The surface covered by this nanobody was largely helical, with tyrosines and other nonpolar side chains lying beside acidic ones. It belonged to a Cyanovirin-N domain-containing protein from Sordariomycetes.

Target sequence: MQFHNLLILALSATSTALPSGSGTNEVHSVEKRGCYSGGEPWGDSKDYAFQLAAGACNSAMGQRTYTALSSSTSTCYDLGNNRHVNFNIFKLTGDDRFLGYDECYDGLQKEINGCGYGGDSSYTNWRYISDPNAGGC

Starting nanobody sequence: QLQLVESGGGLVQAGGSMRLSCAASGSISLSRMGWHRQAPGKQRELVAAILFIFPNYDDSVKGRFTISRDNTKNTVYLQMNSLKVEDTAVYYCARRDFGPDPTYLYWGQGTQVTVSS

Residues are numbered sequentially along each chain, not by an antibody scheme. Every structure was predicted and every binding outcome inferred from those structures, with nothing measured.

At the start, the binder's CDR2 residues L51, F52 and F54 gathered around target A54. In CDR3, F98 lay against target Y105, D106 and Q109, while binder R32 and R96 formed salt bridges with target D102. Each mutant was made from, and compared with, the best design so far, called the baseline.

## Mutant 1: L30K

L30K, in CDR1, was favored by the calculation. The leucine had made no steady contact, whereas the lysine formed a salt bridge with target D47, probably putting an idle position to use through charge pairing. The binder also shifted, bringing its P102 against target N25. This mutant became the baseline.

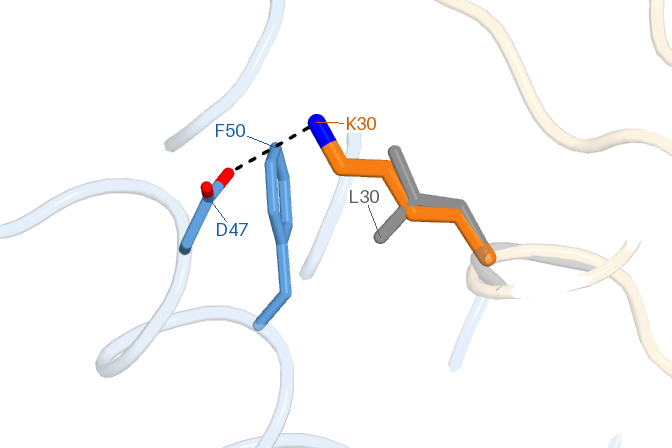
L30K near target D47 and F50, with the old binder overlaid on the new pose, the old side chain gray, the new one orange and target residues blue. Only one of the repeated predictions is pictured each time, with dashes for its possible hydrogen bonds; the text counts only contacts that most of the models share.

## Mutant 2: F98I

The CDR3 mutation F98I was predicted to be very harmful and was dropped. Phenylalanine had rested on target Y105, D106 and Q109, but with isoleucine the binder could not be placed reliably. Hydrophobicity alone seemed insufficient, perhaps because a short, branched side chain cannot cover the same surface as a flat ring.

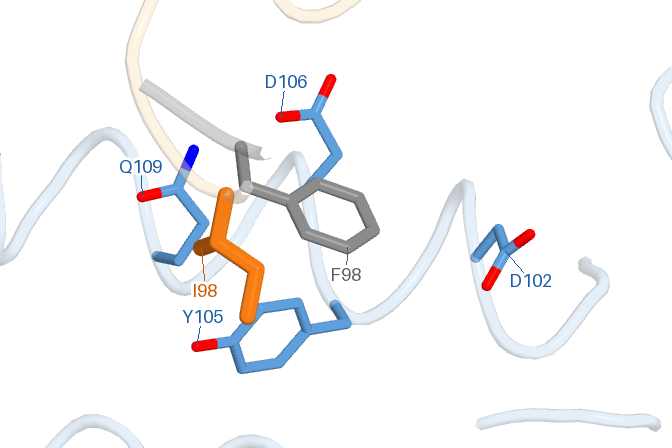
F98I overlaid on the earlier pose, with target D102, Y105, D106 and Q109.

## Mutant 3: Y106M

Y106M, at the end of CDR3, was predicted to be harmless but no help, so the baseline stayed. Methionine gave up the tyrosine's contact with target S22 and G23. As the pose moved, binder Y104 left target N25 and binder F98 reached target D102. The lost contacts may have been minor, or offset by the gain.

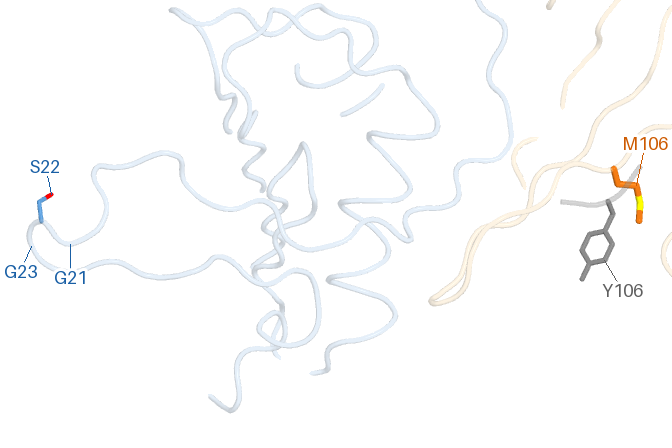
Y106M beside target G21, S22 and G23.

## Mutant 4: P55S

The calculation was indifferent to P55S in CDR2, and proline was retained. It had only grazed target N58, and serine made no lasting contact, suggesting that this position contributed little to the interface.

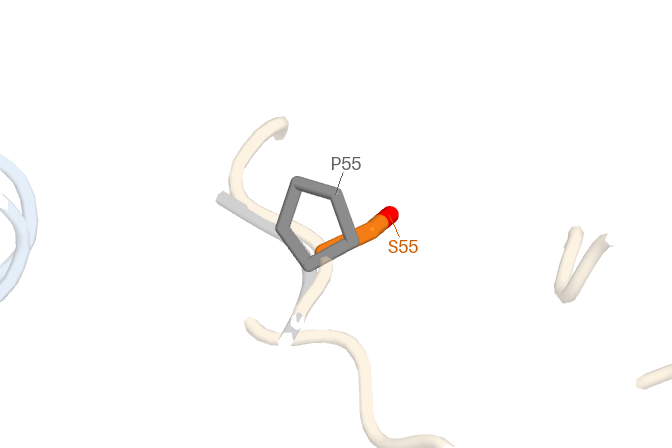
P55S, with no target residue close enough to be drawn.

## Mutant 5: R32M

R32M, in CDR1, was strongly disfavored by the calculation and was discarded. Arginine had lain against target Y101 and D102, forming a salt bridge with the latter. With methionine, no dependable binding arrangement emerged. Methionine is also long and flexible, so the missing charged, hydrogen-bonding tip was the likely cause.

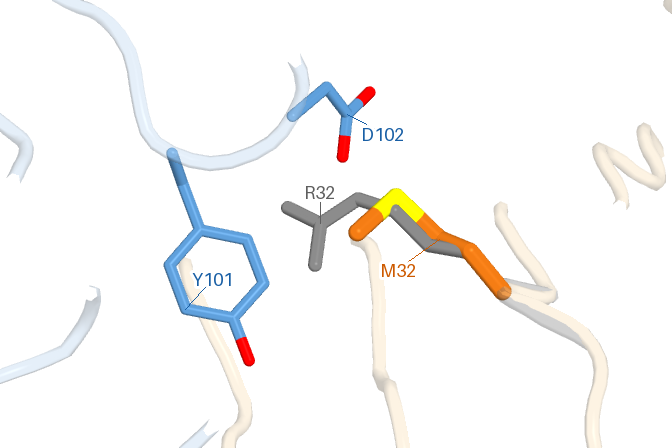
R32M overlaid on the earlier pose, with target Y101 and D102.

## Mutant 6: F98R

The calculation heavily disfavored F98R in CDR3, leaving the baseline unchanged. Without the ring that had covered target Y105, D106 and Q109, the binder's placement again became uncertain. Although acidic target residues were nearby, a positive charge apparently could not replace aromatic packing.

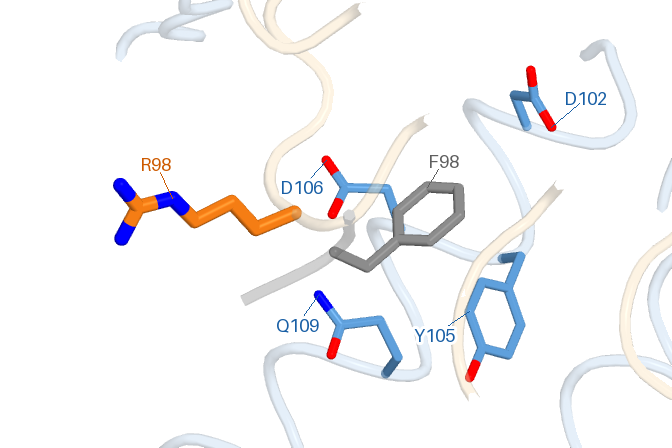
F98R overlaid on the earlier pose, with target D102, Y105, D106 and Q109.

## Mutant 7: Y106T

Y106T in CDR3 was predicted to be harmful and was not kept. Contact with target S22 and G23 disappeared, and the binder moved. Its F98 gained target D102, but its P102 left target N25, and target E26 lost both the salt bridge with binder R96 and the backbone hydrogen bond with binder T103. Methionine had also let go of target S22 and G23 without penalty, so the small, polar, branched threonine may instead have unsettled the loop.

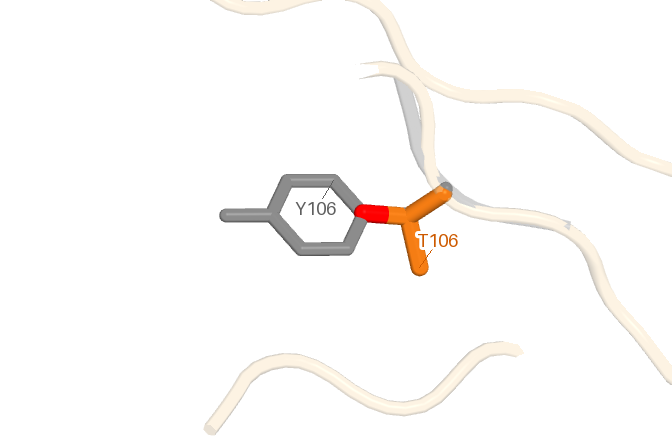
Y106T, with the old binder overlaid on the new pose and no target residue near enough to draw.

## Mutant 8: P102E

P102E, in CDR3, was predicted to be helpful. Proline had touched target N25, while glutamate, in a shifted pose, lay against target V27. It formed no salt bridge, so the benefit may have come from its longer reach or from freeing the backbone of proline's ring. The new baseline carried both L30K and P102E.

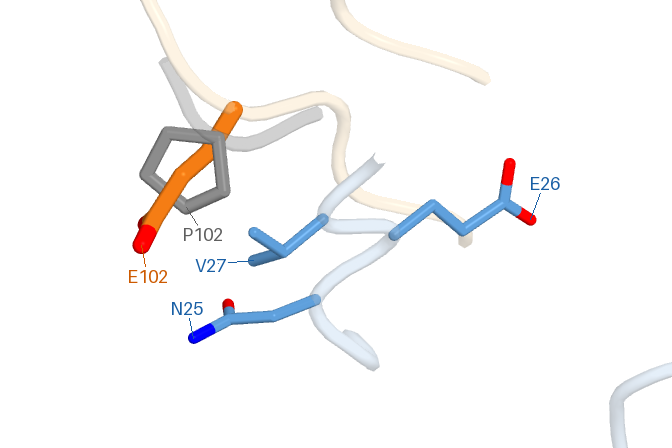
P102E beside target N25, E26 and V27.

## Mutant 9: Y106L

Y106L in CDR3 was neither favored nor disfavored by the calculation, and tyrosine stayed. Leucine lost contact with target S22 and G23, and the pose changed. Binder R96 and T103 lost their bonds to target E26, and binder Y104 left target N25. The same E26 bonds had broken with Y106T on the previous baseline, so these contacts alone did not explain why leucine fared better.

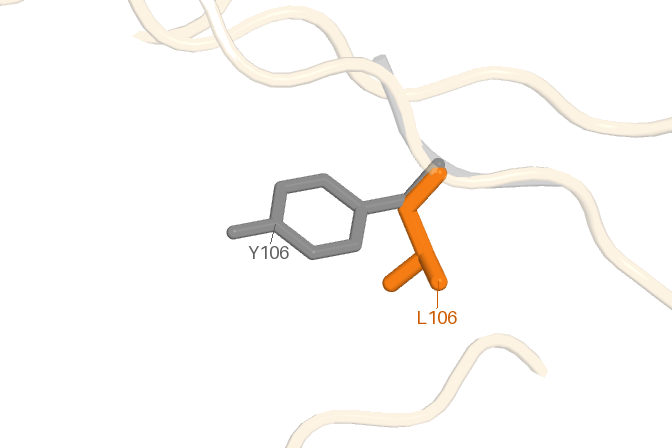
Y106L, with the old binder overlaid on the new pose and no target residue near enough to draw.

## Mutant 10: F98Y

The CDR3 mutation F98Y was predicted to be harmless, with no gain to carry forward. Tyrosine preserved the packing against target Y105, D106 and Q109 and the backbone hydrogen bond to target N113. It also touched and hydrogen-bonded to target D102, while in the adjusted pose binder R32 stopped packing against target Y101 and D102. Set beside isoleucine and arginine, this suggested that the aromatic ring was what mattered.

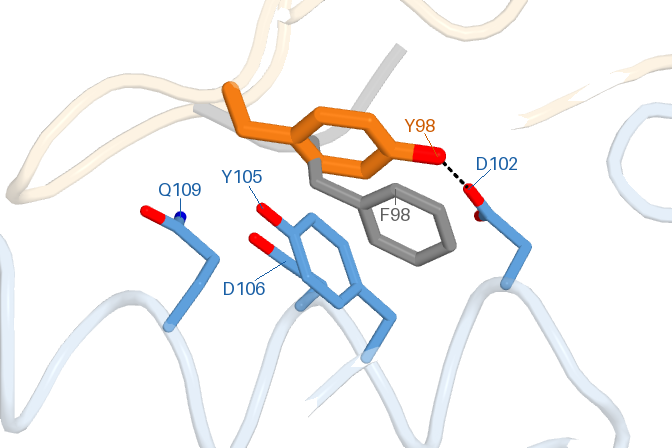
F98Y among target D102, Y105, D106 and Q109.

## Mutant 11: P55N

P55N in CDR2 was predicted to be neutral, and the baseline stood. Asparagine did not maintain proline's light touch on target N58, while elsewhere binder L105 came against target E26. As with serine, proline's rigidity appeared dispensable here.

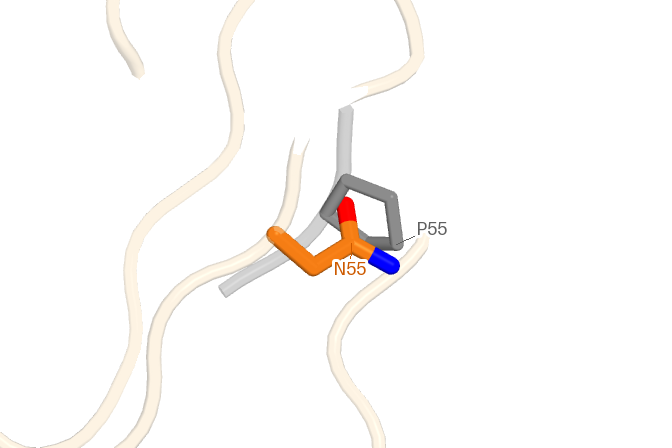
P55N, with no target residue close enough to be drawn.

## Mutant 12: T103D

The calculation showed no real preference for T103D in CDR3, so it was not adopted. The backbone hydrogen bond with target E26 survived a shift in pose, but threonine's hydrogen bond to target D106 was lost. Aspartate formed a salt bridge with target K110 while sitting near the target's negatively charged E26 and D106. The attraction and the costs plausibly cancelled.

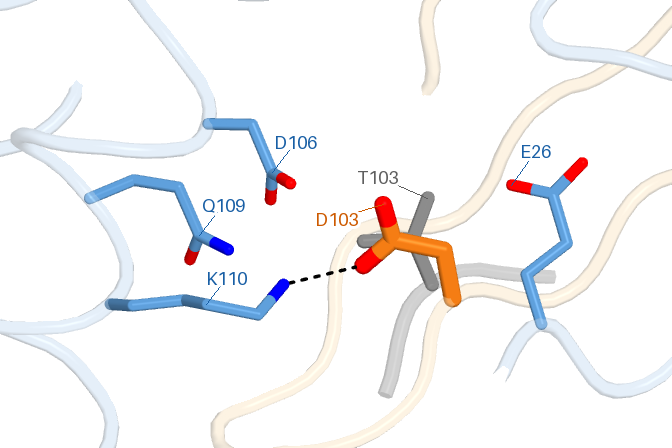
T103D with target E26, D106, Q109 and K110.

## Mutant 13: L51S

L51S, in CDR2, was disfavored by the calculation and set aside. Leucine had spanned target A54, Y101 and Y105. Serine reached only Y101 of these, adding a hydrogen bond to it, and binder R32 lost its packing against target D102. The new polar bond probably could not repay the loss of nonpolar coverage.

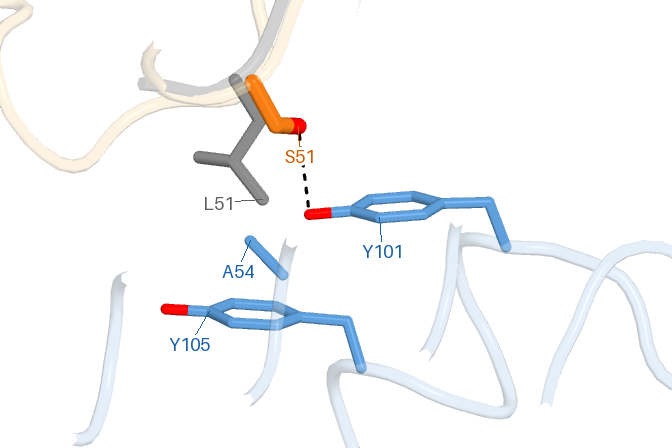
L51S beside target A54, Y101 and Y105.

## Mutant 14: Y106F

Y106F in CDR3 was predicted to be harmless without improving on the baseline, which was kept. Removing the hydroxyl moved the pose and ended steady contact with target S22 and G23. Like methionine and leucine, phenylalanine suggested that a sizeable nonpolar side chain was enough here, even without touching the target.

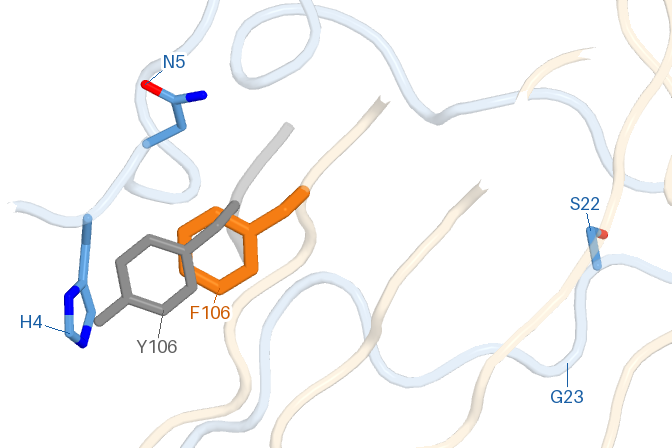
Y106F with target H4, N5, S22 and G23.

## Mutant 15: K30G

K30G, in CDR1, was predicted to be very harmful, so lysine remained. Glycine made no steady contact in place of the salt bridge with target D47. The binder also shifted, breaking the bonds from its R96 and T103 to target E26 and from its T103 to target D106. Lysine may have helped hold the whole pose, though glycine's flexibility could also have contributed to the loss.

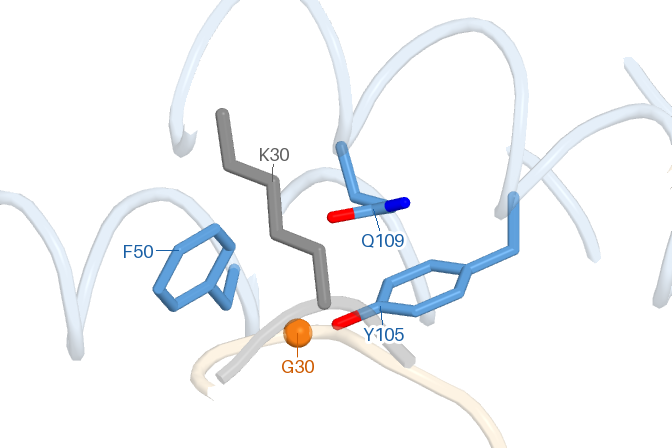
K30G, with the old binder overlaid on the new pose and target F50, Y105 and Q109 drawn.

## The resulting design

The best design overall carried L30K and P102E. The calculation strongly favored it over the starting nanobody, and its interface was predicted with confidence.

Final nanobody sequence: QLQLVESGGGLVQAGGSMRLSCAASGSISKSRMGWHRQAPGKQRELVAAILFIFPNYDDSVKGRFTISRDNTKNTVYLQMNSLKVEDTAVYYCARRDFGPDETYLYWGQGTQVTVSS

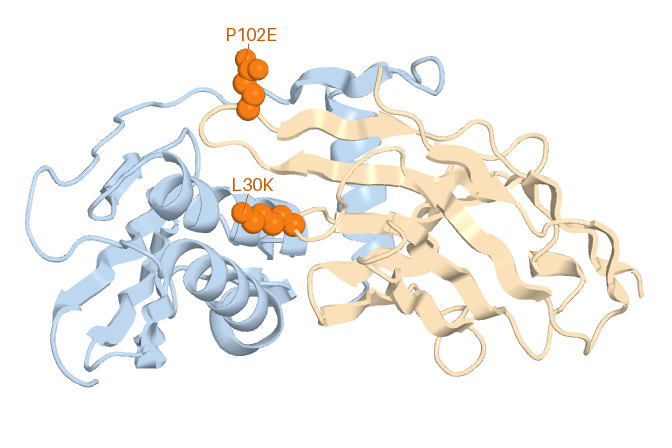
The whole final complex, with the target pale blue, the binder pale orange and the side chains changed by L30K and P102E as orange spheres.

## What this target wanted

The predictions favored positive side chains facing the target's acids: binder K30 at target D47 and binder R32 at target D102. They also favored an aromatic ring, phenylalanine or tyrosine, at binder position 98, and a nonpolar side chain such as leucine at position 51, both against target Y105. Binder F52, F54 and R96 contributed contacts too, but were never mutated.

Further along CDR3, glutamate was preferred to proline at position 102, next to target V27. Binder position 103 accepted threonine or aspartate, position 106 accepted several large nonpolar or aromatic side chains, and position 55 in CDR2 tolerated small polar ones.

The changes to avoid, by these predictions, were removing the binder's positive charge at 30 or 32, replacing its ring at 98 with a nonaromatic side chain, and putting a small polar residue at 51 or 106.